# Fitting a minibinder to ADP-ribose pyrophosphatase

One glutamate stands out on this site, a charged side chain on a strand otherwise rich in hydrophobic residues. It belongs to our target, ADP-ribose pyrophosphatase from a Verrucomicrobiota bacterium. Nothing here is measured: every structure and outcome is a computed prediction.

Target sequence: MGKKTKKLPDYELAGIETIARGVCILEGKLLLCRAKGGKTTYLPGGHIEFGETGREALCREIKEELGLEAKTGAFLGVVENAFLQKGKPHAEINLVYELFLDEKEARTATAQEDWIEFEWCPLAELGQAHVLPSVFEVLAENPHAHFEV

Starting binder: MTKKELLNELIKIAVEAQKKAYNGEDPEKSSRLFLEAFLYVIKVEMGEMTEEEVKKAVEKVRKKMAQ

This is the structural model for those sequences.
Amino acid sequence: MGKKTKKLPDYELAGIETIARGVCILEGKLLLCRAKGGKTTYLPGGHIEFGETGREALCREIKEELGLEAKTGAFLGVVENAFLQKGKPHAEINLVYELFLDEKEARTATAQEDWIEFEWCPLAELGQAHVLPSVFEVLAENPHAHFEV
Amino acid sequence: MTKKELLNELIKIAVEAQKKAYNGEDPEKSSRLFLEAFLYVIKVEMGEMTEEEVKKAVEKVRKKMAQ
Repeated sequence: MGKKTKKLPDYELAGIETIARGVCILEGKLLLCRAKGGKTTYLPGGHIEFGETGREALCREIKEELGLEAKTGAFLGVVENAFLQKGKPHAEINLVYELFLDEKEARTATAQEDWIEFEWCPLAELGQAHVLPSVFEVLAENPHAHFEV
Repeated sequence: MTKKELLNELIKIAVEAQKKAYNGEDPEKSSRLFLEAFLYVIKVEMGEMTEEEVKKAVEKVRKKMAQ
């Protein structure tokens, strides 16, 4: 916080966003989402709001976006992501969880918001799916994602 | 086996482990196995593993699945 809350120019106000994301696999396919018209896919989820845990945020976002009741499983790790948006730096801290959906409900679910699309990507085709590589790359390199007791 | 066939074996293990975790079958073990298998799938898809490394990964996760 420092000693004050003065406003800085936009290029100096790099926000750090806290995001909950889910890994849901049904029948060998990974649930991914994409902004309509975009080529990049990403794990479903969204911002963690004041007063909720990452698990609560993930389930809320799934309900809002797919209309489904979800459960979380294991915590899979933390993934940092940094990017430029309109010339401004942004950083995300992603809390990644196992995400469980009922198979029958998931088959009939449709996007509940106009700006987003969902798809089920076969795991064998992840290399062609234009998935955000920084999220998966960091998760794959994170050794505490393989917890040893 | 080819690298693609080995990848498919990792996928089968990840799917089986996630089904077990979802069904509450030894959920802590099943979730850990899912994570390990899934991360191997990611590494293979990103071109970070040789065919020999994938063979070893498949053997490792298969043994854990059988335990």

That glutamate is Glu98. The 67-residue binder faces the surrounding strands, loops and helical surface with two helices. Each trial alters the current lead, initially the starting binder.

## 1. F34I and L35M

In binder helix 2, Phe34 rests against the target's Val23, Ile25 and Glu98, and Leu35 against its Leu76. How would you characterise the effect of F34I with L35M?

Predicted binding suffers, and both edits are dropped. The variant has no reliable placement on the target. Losing the broad ring may matter, but the edits cannot be separated.

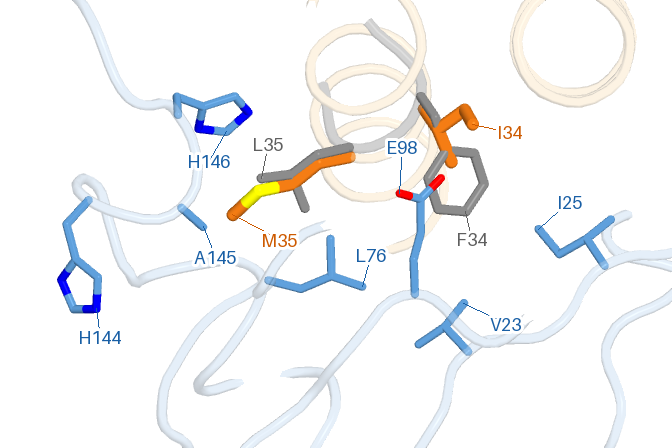
F34I and L35M overlaid on the earlier pose near target Val23, Ile25, Leu76 and Glu98, with old side chains gray, new ones orange and target residues blue. Dashes in these pictures mark polar contacts in a single prediction; the text follows the consensus of the predictions, so the two can differ.

## 2. Y22K and M46K

Tyr22, in binder helix 1, lies against target Phe100, while Met46, in helix 2, grazes target Pro133, Phe136 and Glu137. Would Y22K with M46K bind any differently?

Yes, far more strongly by prediction, and this becomes the current lead. Lys22 keeps the Phe100 contact and hydrogen-bonds to the backbone of target Leu101. Lys46 forms a salt bridge with Glu137, and binder Glu45 gains target Ala124. Either lysine could help, pairing a long nonpolar stem with a charged tip.

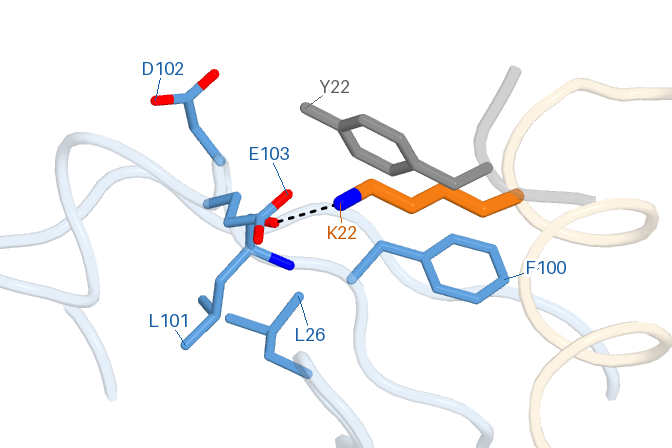
Y22K beside target Phe100 and Leu101.

## 3. K22Y and L39S

Binder Lys22 holds target Phe100 and Leu101, and Leu39, in helix 2, meets target Leu139 and Ala140. Should we expect K22Y with L39S to leave binding intact?

No, the prediction is much worse, and the current lead stands. The binder's position becomes uncertain. Tyrosine cannot be wholly incompatible, since the starting binder carries it, so suspicion also falls on a small polar serine facing nonpolar partners.

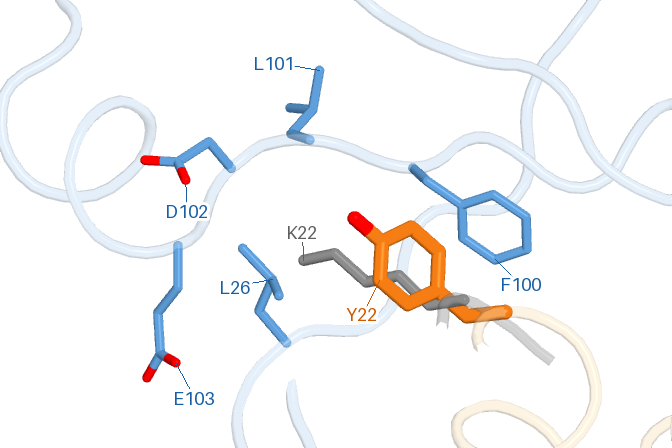
K22Y near target Phe100 and Leu101.

## 4. S31N

Ser31, in binder helix 2, hydrogen-bonds to target Glu98. What does S31N do to binding?

Computed binding suffers badly, and serine stays. No dependable arrangement of the complex emerges. Asparagine can also donate a hydrogen bond, so the serine's short reach and small size probably matter.

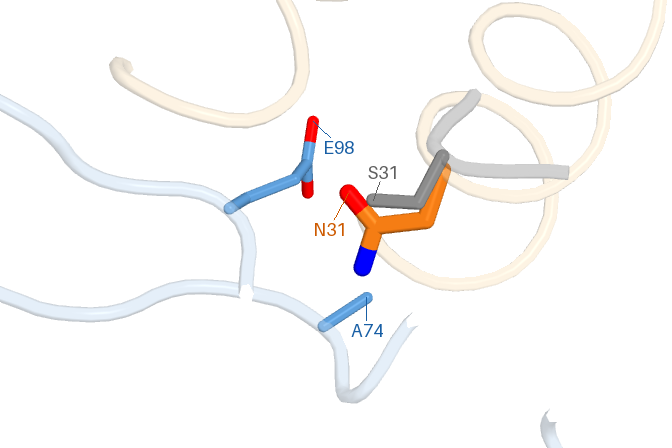
S31N beside target Ala74 and Glu98.

## 5. Q18N

Gln18, in binder helix 1, leans on target Phe100. Would Q18N, one methylene shorter, bind any differently?

Yes, far more weakly in the model, so glutamine remains. Asn18 touches target Ile25 instead, and binder Lys46 loses its packing against target Glu137. The shorter side chain apparently cannot reach Phe100.

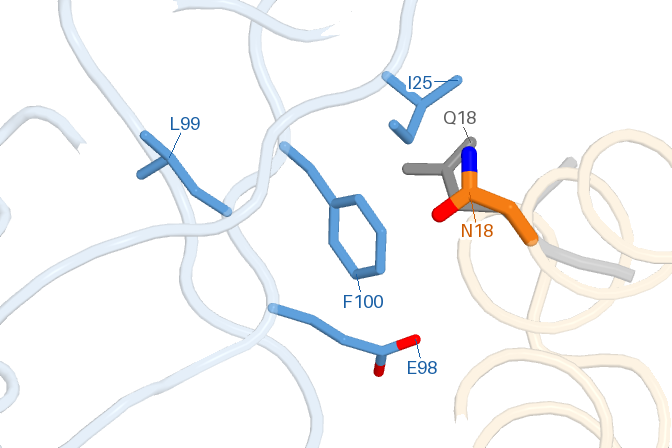
Q18N near target Ile25 and Phe100.

## 6. F34Q and L39I

Binder Phe34 covers target Val23, Ile25 and Glu98, and Leu39 meets target Leu139 and Ala140. Should F34Q with L39I preserve binding or change it?

It changes predicted binding greatly for the worse, and neither edit is kept. The docking is unresolved. Both replacements of Phe34 remove its ring, a plausible cost, though neither comes alone, and the β-branched Ile39 may also suit its helix poorly.

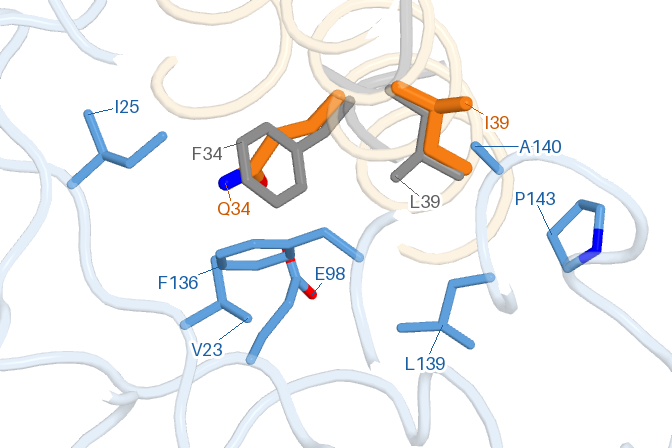
F34Q and L39I overlaid on the earlier pose near target Val23, Ile25, Glu98 and Leu139.

## 7. L35G and V41A

In binder helix 2, Leu35 contacts target Leu76 and Pro143, while Val41 only brushes target Leu123. How would you describe the effect of L35G with V41A?

Modelled binding falls sharply, and the current lead is unchanged. No trustworthy placement results. Both edits remove nonpolar surface, and glycine may also loosen the helix.

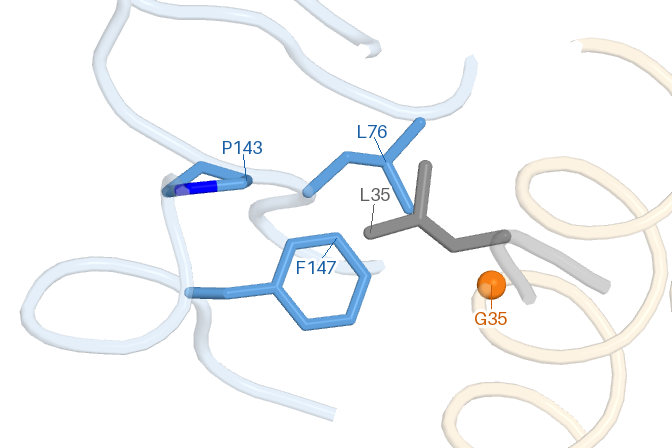
L35G near target Leu76 and Pro143.

## 8. A14V and L35F

Ala14, in binder helix 1, has no lasting target contact, while Leu35 touches target Leu76 and Pro143. Would A14V with L35F bind any differently?

Yes, more strongly by prediction, and both enter the current lead. Val14 reaches target Leu123, and Phe35 spans target Leu76 and Leu139, although binder Phe34 slips off target Val23. The larger side chains probably fill spare hydrophobic space, but neither can be credited alone.

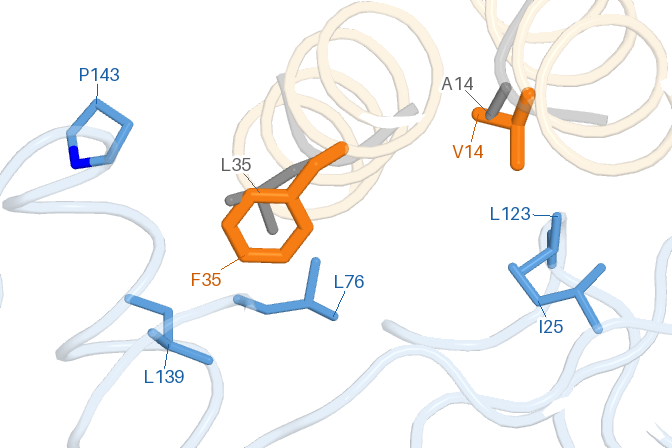
A14V and L35F near target Leu76, Leu123 and Leu139.

## 9. V14L

Binder Val14 now sits against target Leu123. Should we expect V14L to leave binding intact?

No, computed binding is much worse, and valine stays. Leu14 adds target Ile25, but binder Glu45 loses its hydrogen bond to the backbone of target Gly127. The extra bulk may shift the binder, so an added contact need not mean a better fit.

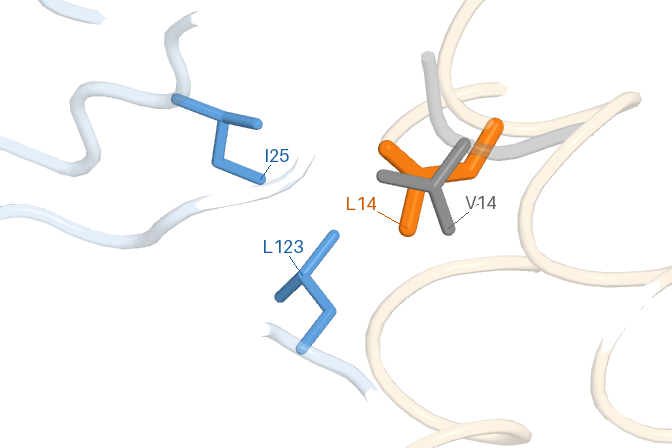
V14L beside target Ile25 and Leu123.

## 10. S31R and F35M

Binder Ser31 bonds to target Glu98, and Phe35 lies across target Leu76 and Leu139. What is the effect of S31R with F35M?

Predicted binding suffers heavily, and both are discarded. The model cannot place the binder with confidence. Arginine complements glutamate in charge but, like asparagine, may be too large here. The flexible Met35 could share the blame.

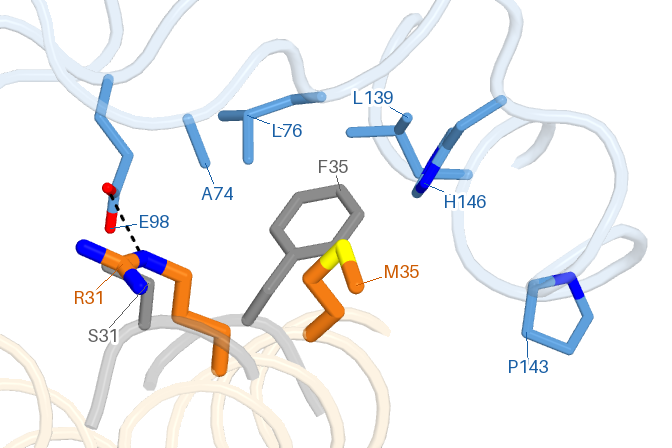
S31R and F35M near target Leu76, Glu98 and Leu139.

## 11. Q18F and K22H

Binder Gln18 and Lys22 both touch target Phe100, and Lys22 bonds to the target's Leu101 backbone. Would Q18F with K22H bind any differently?

Yes, far more weakly by prediction, so neither is retained. Phe18 spreads over target Val23, Cys24, Ile25, Glu98 and Phe100, while His22 keeps Phe100 but lacks the hydrogen bond. Binder Phe34 regains Val23, Phe38 trades Val23 and Ile25 for target Leu126, and Glu45 stops resting on Leu126. The new ring may crowd its neighbours, though the lost bond could also matter.

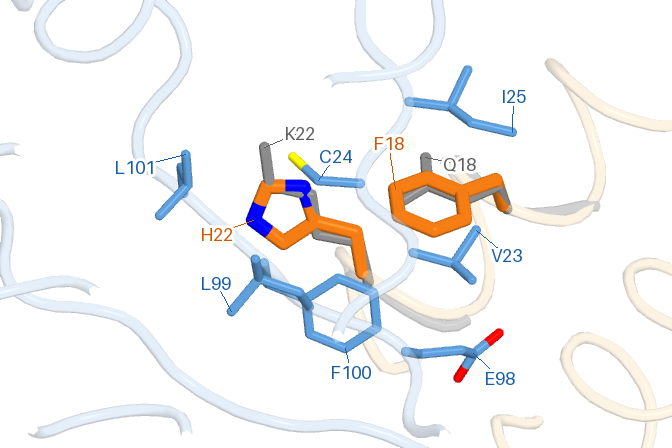
Q18F and K22H near target Val23, Ile25, Phe100 and Leu101.

## 12. F38W

Phe38, in binder helix 2, nestles among target Val23, Ile25, Leu30, Leu123 and Phe136. Should F38W preserve binding or change it?

It changes modelled binding greatly for the worse, and phenylalanine stays. Trp38 retains only Val23 and Phe136. Binder Leu7 gains target Ala124, but Glu45 loses its packing on target Leu126. The indole seems too large to seat in this pocket.

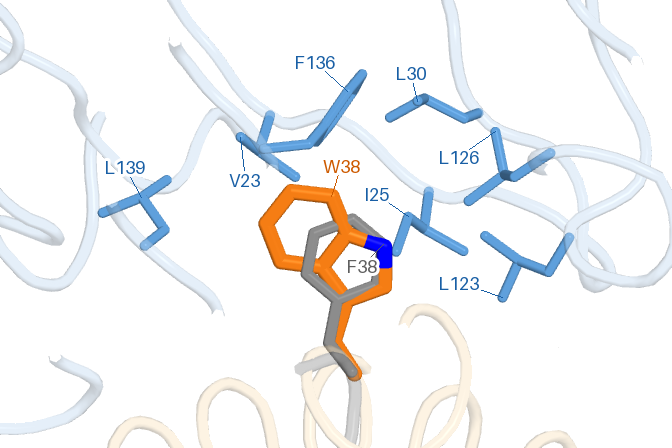
F38W among target Val23, Ile25, Leu30, Leu123 and Phe136.

## 13. E48K

Glu48, in a binder loop, has no persistent contact, though in the starting complex it lies near target Glu137. How would you characterise the effect of E48K?

Predicted binding improves, giving a new current lead. Lys48 makes no stable contact either, but binder Glu45 gains a hydrogen bond to the backbone of target Leu126. Relief of repulsion from Glu137 is a plausible, indirect explanation.

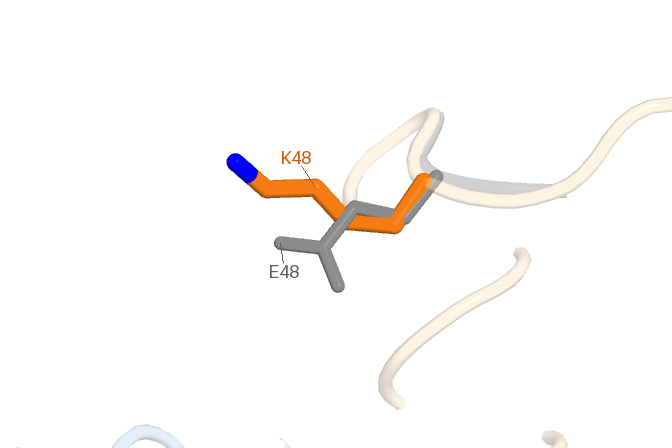
E48K, with no target residue close enough to be drawn.

## 14. E28Y

Glu28, in binder helix 2, also lacks a regular target partner. Would E28Y bind any differently?

Yes, more weakly in the model, and glutamate remains. Tyr28 finds no partner, and binder Glu45 loses its bond to the target's Leu126 backbone. Local contacts do not explain this distant change.

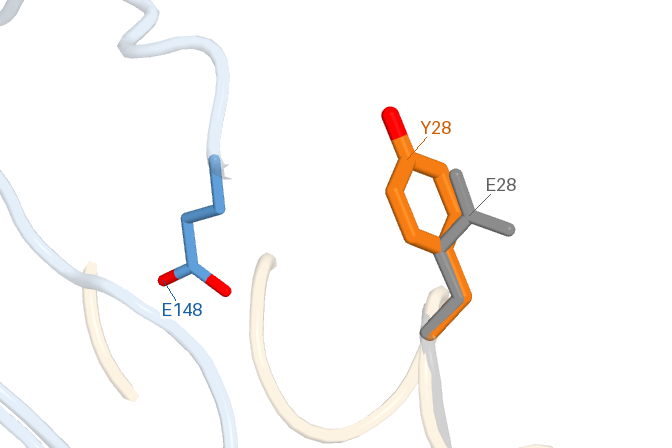
E28Y near target Glu148.

## 15. V15Q and V41I

Val15, in binder helix 1, skims target Gly28 and Leu123, and Val41 also skims Leu123. Should we expect V15Q with V41I to leave binding intact?

No, the prediction is much worse, and both valines stay. Gln15 settles against Gly28 and Ile41 against Leu123. These closer contacts do not account for the decline, though crowding is possible.

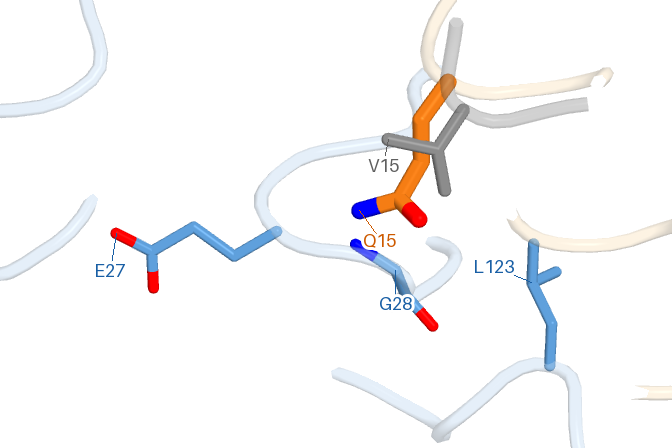
V15Q near target Gly28 and Leu123.

## 16. I11R and E45D

Ile11, in binder helix 1, contacts target Leu123 and Ala124. Glu45, in helix 2, rests on target Ala124 and Leu126 and bonds to the Leu126 and Gly127 backbone. What do I11R and E45D do together?

Computed binding suffers greatly, and neither is kept. Arg11 retains the same partners and binder Lys46 regains target Glu137, but Asp45 merely touches Gly127, without the hydrogen bonds. Aspartate is probably too short, although placing arginine against nonpolar residues may also cost something.

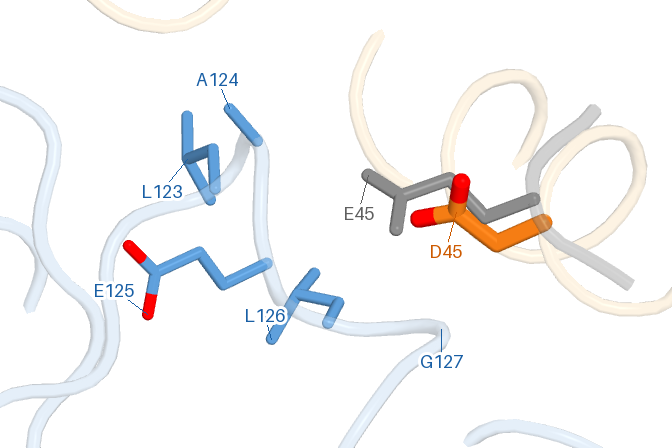
E45D beside target Ala124, Leu126 and Gly127.

## What does this target want?

The best design comes from trial 13 and carries A14V, Y22K, L35F, M46K and E48K. Its modelled interface is confident, and it is predicted to bind far better than the start.

Final binder: MTKKELLNELIKIVVEAQKKAKNGEDPEKSSRLFFEAFLYVIKVEKGKMTEEEVKKAVEKVRKKMAQ

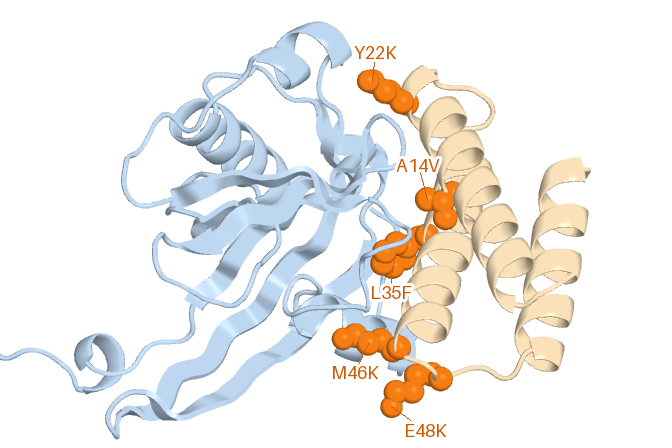
The final complex, with the target pale blue, the binder pale orange and side chains that differ from the start as orange spheres.

The predictions favor a closely fitted hydrophobic core. Binder Phe34, Phe35 and Phe38 cover the target's strands around Val23, Ile25 and Leu76, with Phe38 extending to Leu123 and Phe136. Binder Leu39 and Ile42 meet the target's helix at Leu139 and Phe136, while Ile11 and a compact Val14 cover its Leu123.

Around that core, they favor polar side chains of suitable reach: a small Ser31 for target Glu98, Gln18 and Lys22 for target Phe100 and Leu101, and Glu45 for the target's backbone at Leu126 and Gly127. Binder Lys43 bonds to the backbone of target Ala140. Lysine is preferred to glutamate at binder position 48, while Lys46 ends up against target Leu132, without its earlier salt bridge.

The clearest things to avoid, each tested alone, are leucine at binder position 14, asparagine at 18 or 31, tryptophan at 38 and, less severely, tyrosine at 28. Paired edits also caution against removing the rings at 34 and 35 or shortening Glu45.